Substitutions in a minibinder against a CDGSH zinc finger protein

The target is an iron-binding, CDGSH-type zinc finger domain-containing protein from Diacronema lutheri, possibly represented here by a single domain. The site covers a short helix and the neighbouring loops and strands.

Target sequence: MSSNIDPVSLTLGLGLGMVLMASIRRLSTAEKAGLCNPGIMKDQPKVATMAKVKDVEDLLKEKPAVAYCRCWRSKTFPFCDGSHAKFNEASGDNTGPLVFK

Starting binder, 92 residues: GPPSRRLRRELAEAVGIFMMLKQGDDRAADAFVELIIDGSEEVQDLLFEMMVKYATPKDMRRAIRALRRYARRNPRKRRIARDLIEFLELMQ

A model of the two together, with the target as the first chain:
């Protein structure tokens, strides 16, 4: 017994289904992307940085400001290196450093 | 393992551009900005590190002027250029 479903309708239905599933996958992937820190000091059980006030004051004798990373992308972590600019451009986010003056 | 010959050459060229920026070359400053924003990840990482570690306030001002020129040429990149300008202004 032959099918009553014509091949054009079946092809369009499968195409629309694939587009929908791809869209659902992209949304689900974004919802599952939960890591704030993708790669900094992953050999530690947690990353916690102590910044003693005296040490910050000493740095301010040499620099007009001391800026700490809040985007988890700096290559000079814990200090800001401007990587938040790249991260914001790629993600649409609005991260920036913690700044002491 | 050690970086490929191509990567070593690319990184050496980027260092040269940064050194010419420090000498006051405006074309090098424009090239530096193109590499910081549009370059490969390896080049970007190196140049961010060099800027933070070795740029003087004069170098930073030169980079800021080049960032403004870049933003005028690339309206779609105004946000990243502004973020970088703000960062450099903080550091000088």
């Amino acid at each position: 017994m032959s099918s009553n479903i014509d091949p054009v309708s079946l092809t369009l239905g499968l195409g629309l289904g694939m587009v929908l599933m791809a869209s659902i996958r992209r949304l689900s992937t974004a919802e599952k992307a939960g890591l704030c820190n993708p790669g900094i000091m992953k050999d530690q059980p947690k990353v916690a940085t102590m910044a003693k006030v005296k040490d910050v004051e000493d740095l301010l004798k040499e620099k007009p400001a001391v800026a700490y990373c809040r985007c988890w992308r700096s290559k000079t972590f814990p200090f800001c290196d401007g990587s938040h600019a790249k991260f914001n451009e790629a993600s649409g986010d609005n991260t920036g450093p913690l700044v002491f003056k | 393992g050690p970086p490929s010959r191509r990567l070593r050459r690319e990184l050496a060229e980027a260092v040269g551009i940064f050194m010419m920026l420090k000498q006051g070359d405006d074309r090098a400053a424009d090239a530096f900005v193109e590499l910081i924003i549009d370059g490969s990840e390896e080049v970007q990482d190196l140049l961010f590190e060099m800027m933070v570690k070795y740029a003087t306030p004069k170098d930073m001002r030169r980079a800021i002027r080049a960032l403004r020129r870049y933003a005028r040429r690339n309206p779609r990149k105004r946000r990243i250029a502004r973020d970088l300008i703000e960062f450099l202004e903080l550091m000088q």

Binder helix 3 initially meets target Lys75, Asp81, Gly82 and Lys86, while helix 5 lies along the target from Cys80 to Glu89 and reaches Val99. All structures and binding effects described here are plausible computed predictions, not measurements. Each step is compared with the baseline, the best design up to that point.

Step 1. F87Y, in helix 5, is predicted to bind better and becomes the baseline. Like phenylalanine, tyrosine rests against target Cys80, Asp81, Gly82 and His84, but it adds a hydrogen bond to the Cys80 backbone. That bond may explain the gain in this setting.

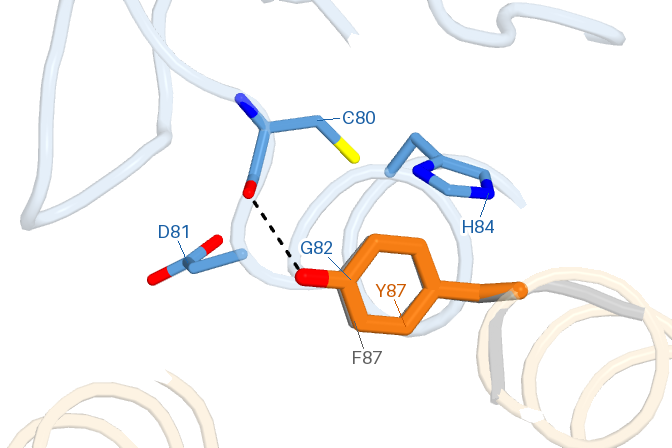
F87Y beside target Cys80, Asp81, Gly82 and His84, with the old binder laid onto the new pose; in close-ups the old side chain is gray, the new one orange and the target blue. Dashes in these pictures mark polar contacts in a single prediction; the text follows the consensus of the predictions, so the two can differ.

Step 2. R79H, also in helix 5, scores far below the baseline and is dropped. Binder Arg79 hydrogen-bonds to the backbone of target Asp93. Histidine is shorter and mostly uncharged, but the variant has no reliable pose, so the cause remains open.

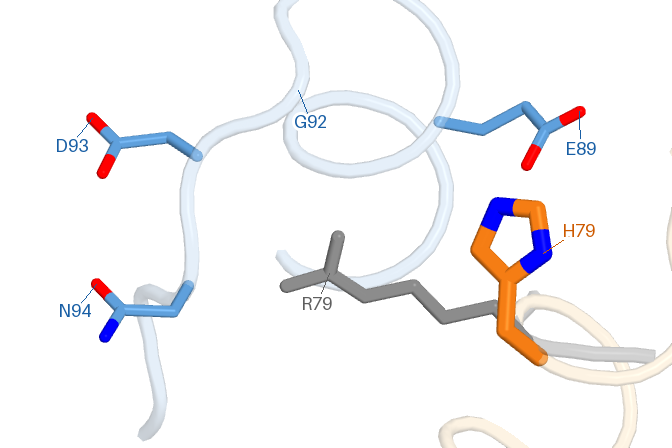
R79H laid onto the earlier pose, near target Glu89, Gly92, Asp93 and Asn94.

Step 3. With E49P in helix 3, predicted binding is greatly improved, and the substitution is kept. The glutamate has no stable contact, whereas proline sits against target Lys75 and Thr76. Elsewhere, binder Met91 gains contact with target Ala67, and binder Gln92 forms a backbone hydrogen bond with target Lys101. Proline may reshape the helix and reseat the binder, and removing a negative charge near target Asp81 could also help.

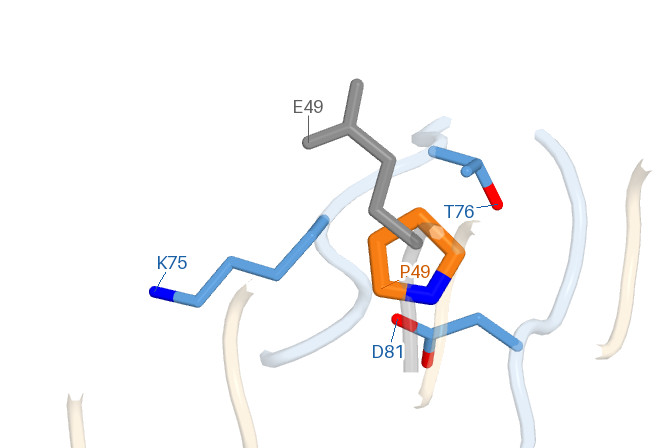
E49P with target Lys75, Thr76 and Asp81.

Step 4. P49K and L84F together have a strongly negative predicted effect, and neither is kept. The lysine still touches target Lys75 and Thr76, placing like charges close together. In helix 5, the bulkier phenylalanine retains leucine's contact with target Ala85 and reaches Gly82, which binder Phe48 no longer touches. Repulsion, crowding or loss of the proline could each contribute.

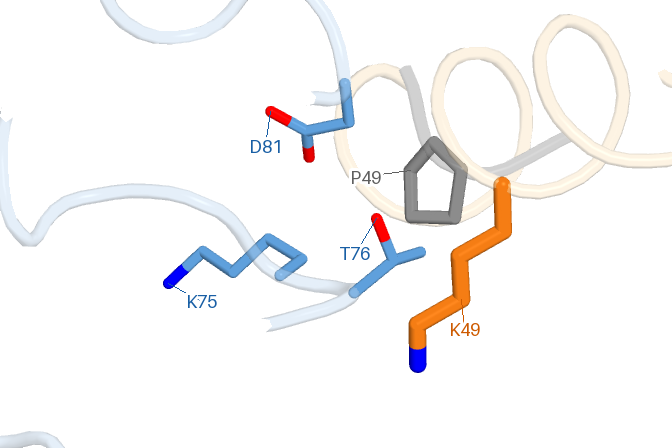
P49K with target Lys75, Thr76 and Asp81.

Step 5. L90E, near the end of helix 5, is predicted to bind much worse and is set aside. Both leucine and glutamate make a backbone hydrogen bond with target Lys101, and binder Val52 gains one with target Lys63. These contacts do not explain the decline.

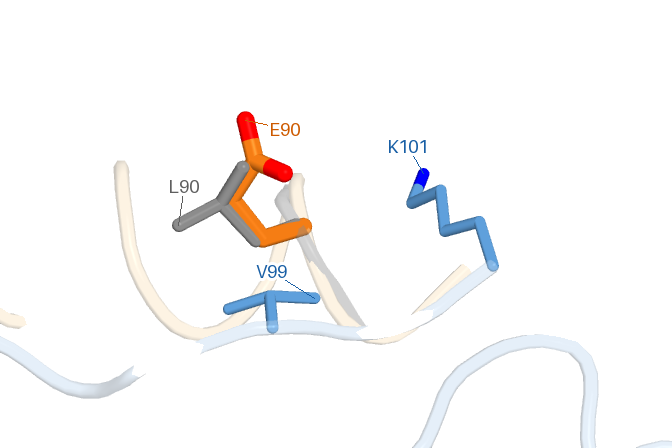
L90E with target Val99 and Lys101.

Step 6. D83H, in helix 5, scores well below the baseline and is discarded. The aspartate touches target Ala85 and hydrogen-bonds to Asn88. Histidine touches both but loses the bond, and new contacts from binder Arg79 and Ile80 do not compensate. A short hydrogen-bond acceptor appears to suit this spot.

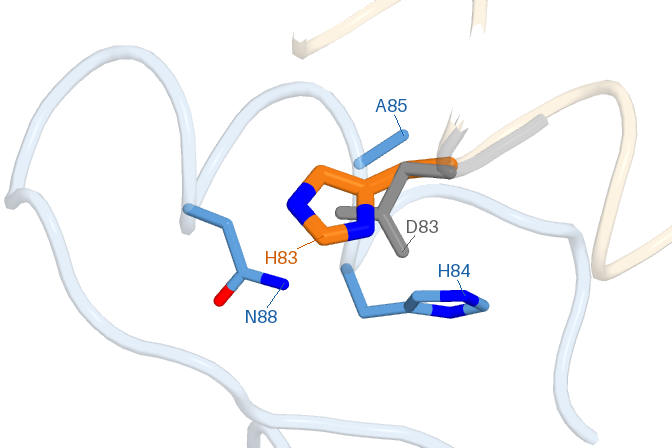
D83H with target His84, Ala85 and Asn88.

Step 7. Predicted binding is reduced by Q44H in helix 3, so glutamine stays. Its hydrogen bond to target Lys86 gives way to simple packing by histidine. Binder Glu41 gains a salt bridge with target Lys75, but binder Met91 and Gln92 lose their contacts with target Ala67 and Lys101. The flexible amide may be better at holding the binder in position.

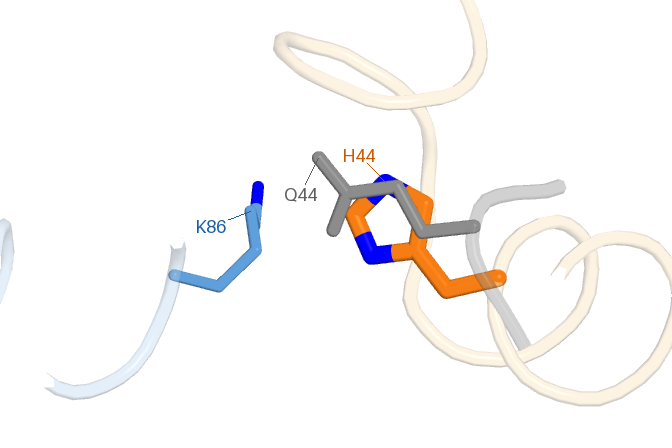
Q44H with target Lys86.

Step 8. Y87F combined with L90E scores above the baseline, and both are carried forward. The restored phenylalanine gives up the hydrogen bond to target Cys80, keeps the surrounding packing and also reaches target Pro97. Binder Glu90 retains the backbone bond with target Lys101. Since L90E alone is strongly unfavorable beside binder Tyr87, the two positions may be coupled, but Y87F is not tested alone on this baseline.

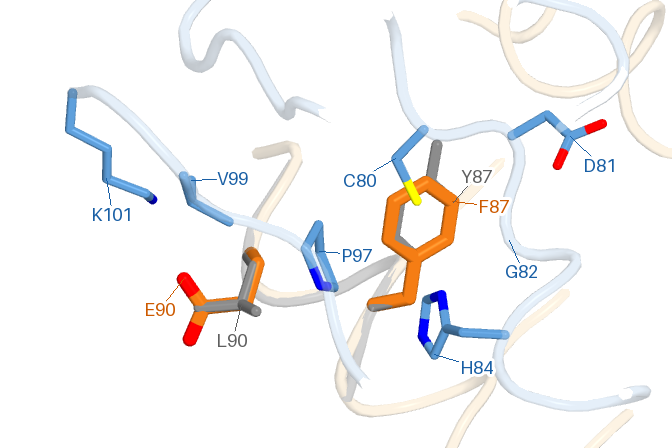
Y87F and L90E with target Cys80, Asp81, Gly82, His84, Pro97, Val99 and Lys101.

Step 9. Q23A, in helix 1, is predicted to bind worse and is not kept. Neither side chain has a lasting contact with the target. Binder Phe48 and Pro49 lose contact with target Ser83 and Lys75, respectively, while helix 5 gains contacts with target Gly92 and Val99. The effect is presumably indirect.

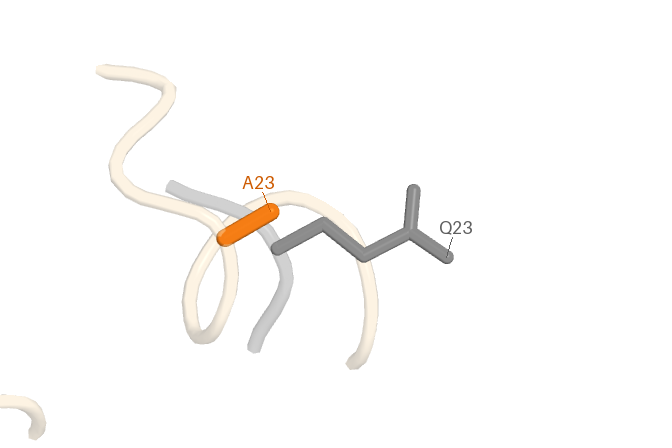
Q23A, with no target residue close enough to be drawn.

Step 10. For V52P with M91Q, the predicted effect is strongly negative, and both are rejected. In the baseline, binder Val52 lies against target Asp81, and binder Met91 against target Ala65 and Ala67. The variant cannot be placed with confidence. A second proline may distort helix 3, and polar glutamine may suit the alanines poorly, but the two effects cannot be separated.

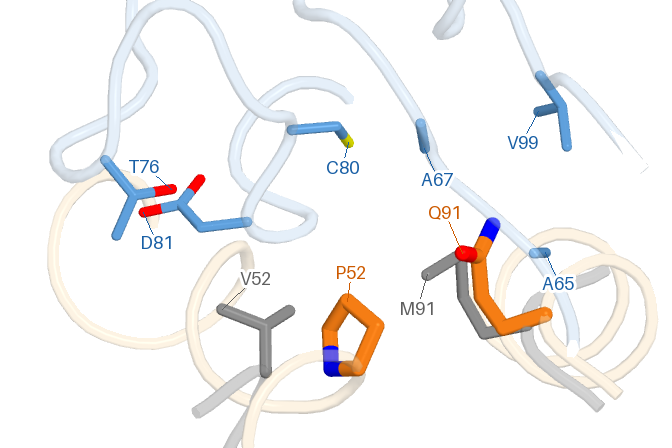
V52P and M91Q laid onto the earlier pose, near target Ala65, Ala67, Thr76, Cys80, Asp81 and Val99.

Step 11. D45E, in helix 3, scores below the baseline, and aspartate is retained. Both acids touch target Lys75 and form a salt bridge with it, but with glutamate, binder Pro49 loses its contact with that lysine. The extra methylene may hold the lysine in a less useful position.

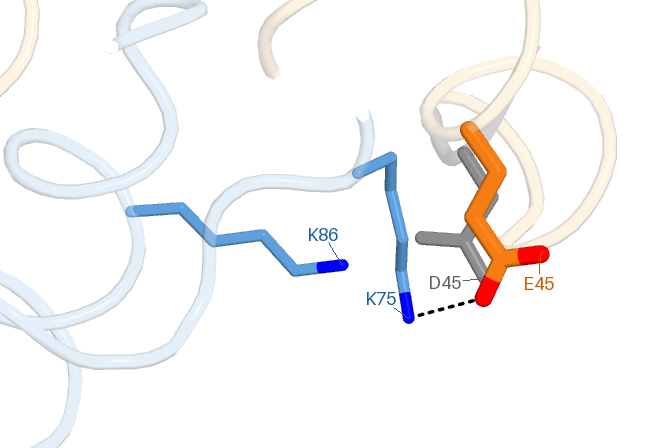
D45E with target Lys75 and Lys86.

Step 12. F48G, in helix 3, leaves predicted binding essentially unchanged, and the baseline stands. The ring covers target Asp81, Gly82 and Ser83, whereas glycine only grazes Asp81. Binder Pro49 trades contact with target Lys75 for Asp81, which binder Phe87 stops touching. Despite its broad contact, the Phe48 ring seems dispensable.

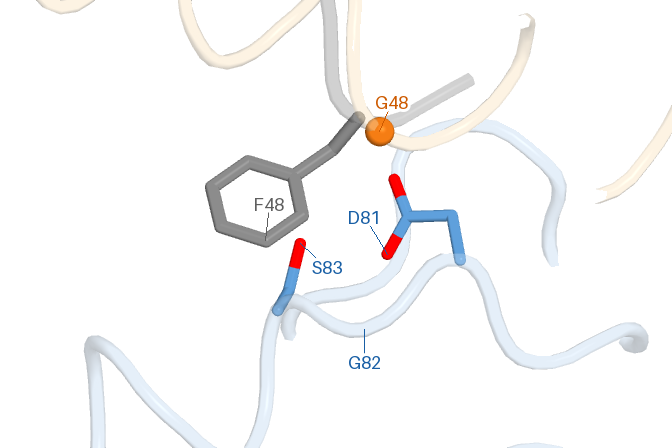
F48G with target Asp81, Gly82 and Ser83.

Step 13. Predicted binding is sharply reduced by I80Q in helix 5, which is dropped. Glutamine keeps isoleucine's contacts with target Ala85 and Glu89 and adds Lys86, yet forms no hydrogen bond with them. Binder Phe48 and Pro49 also lose some packing. A nonpolar side chain probably fits better against the target's alanine.

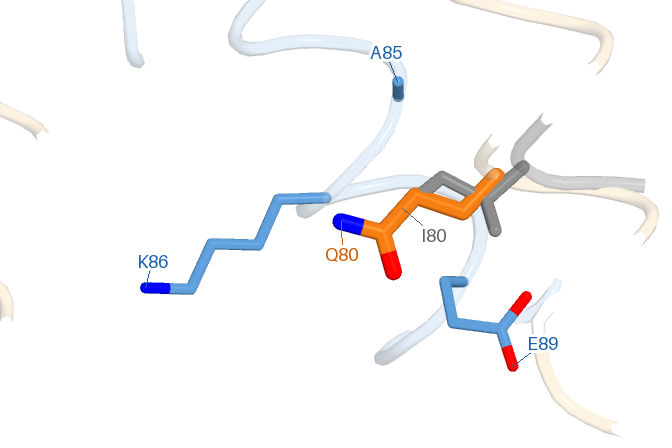
I80Q with target Ala85, Lys86 and Glu89.

Step 14. V52R paired with K77R is predicted to bind far worse, and neither is adopted. Binder Val52 contacts target Asp81, while binder Lys77, in a loop, only brushes target Glu89. No dependable pose emerges. Arginine could in principle pair with Asp81 but may be too large for valine's place, although neither substitution is isolated.

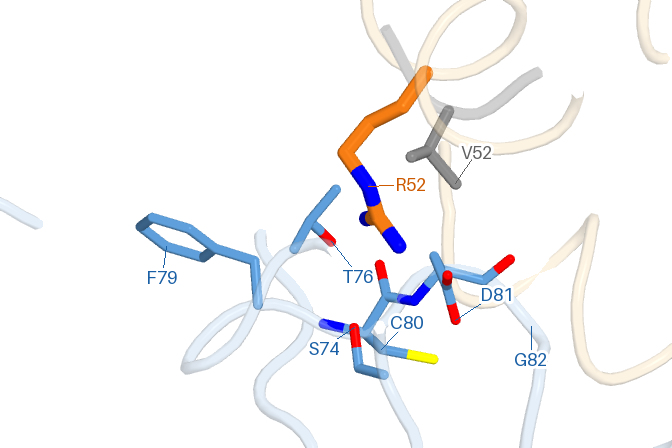
V52R laid onto the earlier pose, near target Ser74, Thr76, Phe79, Cys80, Asp81 and Gly82.

Step 15. R79W with F87E scores far below the baseline and is discarded. The pair removes the arginine that bonds to target Asp93 and the ring that lies over target Cys80, Asp81, Gly82, His84 and Pro97. The resulting pose is uncertain. A carboxylate near Asp81 is plausibly unfavorable, but the bulky tryptophan may also be responsible.

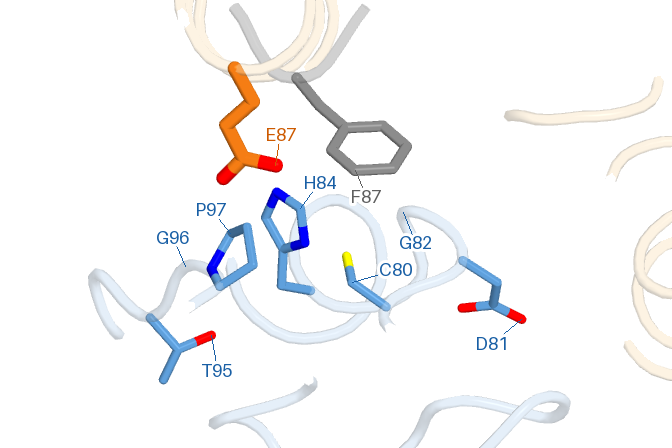
F87E laid onto the earlier pose, near target Cys80, Asp81, Gly82, His84 and Pro97.

Step 16. A12E, in helix 1, has a roughly neutral predicted effect and is not carried forward. Neither residue makes a persistent target contact, consistent with a position that tolerates added charge away from the interface.

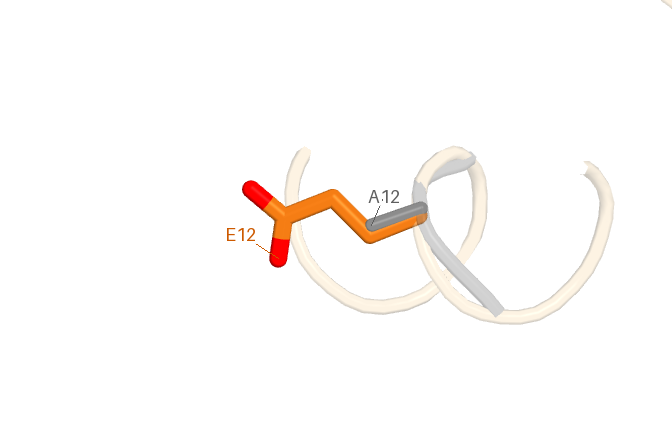
A12E, with no target residue close enough to be drawn.

Step 17. With F48H and F87Y, predicted binding is much reduced, and the baseline is kept. Histidine hydrogen-bonds to the backbone of target Asp81 but loses the packing on Gly82 and Ser83. Tyrosine regains the bond to target Cys80 and leaves Pro97. Glycine is tolerated at binder position 48, so lost packing there is an unlikely sole cause. Binder Tyr87 with Glu90 also fares badly in step 5, although histidine may contribute here.

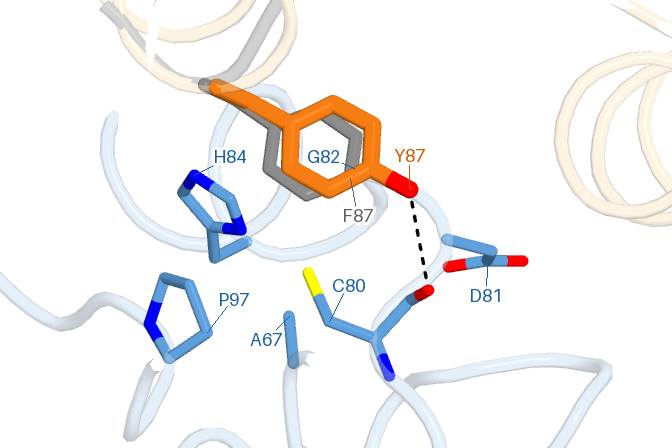
F87Y with target Ala67, Cys80, Asp81, Gly82, His84 and Pro97.

Step 18. R79L with E90D scores about level with the baseline, which remains in place. Leucine loses the hydrogen bond to target Asp93, aspartate keeps the backbone bond with target Lys101, and binder Lys77 gains a salt bridge with target Glu89. The Asp93 bond therefore appears replaceable, and its loss alone may not explain step 2.

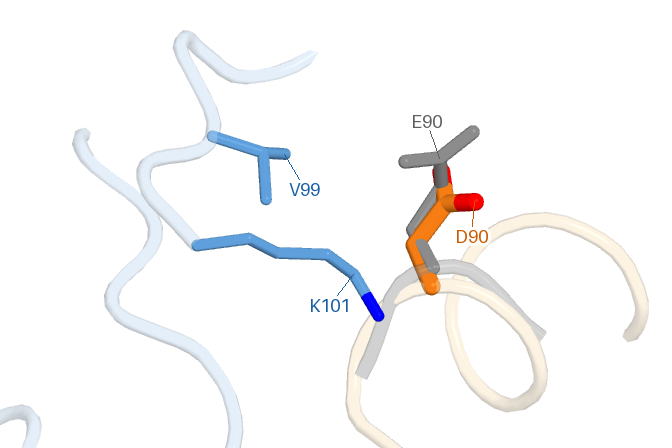
E90D with target Val99 and Lys101.

The best design overall comes from step 8. It differs from the start by E49P and L90E, has a confidently modelled interface and is predicted to bind far better.

Final sequence: GPPSRRLRRELAEAVGIFMMLKQGDDRAADAFVELIIDGSEEVQDLLFPMMVKYATPKDMRRAIRALRRYARRNPRKRRIARDLIEFLEEMQ

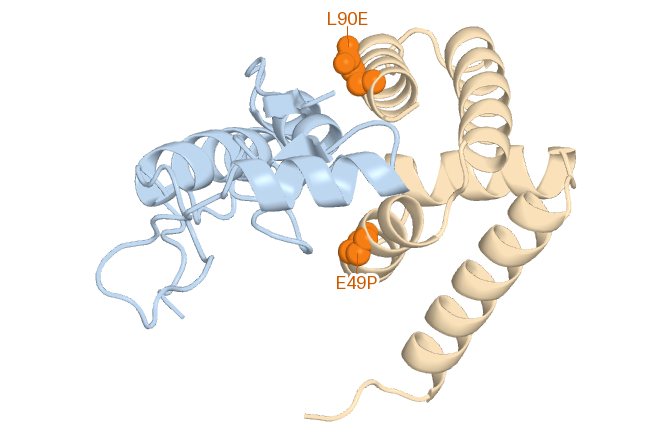
The final complex, with the target pale blue, the binder pale orange and the side chains that differ from the start as orange spheres.

Against this target, the predictions favor an interface carried by binder helices 3 and 5. In helix 3, they favor Pro49 against target Lys75 and Thr76, the short acid Asp45 paired with target Lys75, and the amide of Gln44 bonded to target Lys86. In helix 5, they favor nonpolar Ile80 against target Ala85, Asp83 bonded to target Asn88, and an aromatic ring at position 87 over the target's Cys80 to His84 segment. That ring is best chosen together with position 90, since Glu90 scores well with Phe87 and poorly with Tyr87.

Binder Val52, Leu84 and Met91 are reasonable to keep nonpolar and at their present size, although they are changed only in pairs. The predictions disfavor histidine at binder positions 44, 79 and 83, a longer acid at 45, glutamine at 80 and alanine at 23, while glycine at 48 and glutamate at 12 are tolerated. Additional contacts do not by themselves ensure better predicted binding.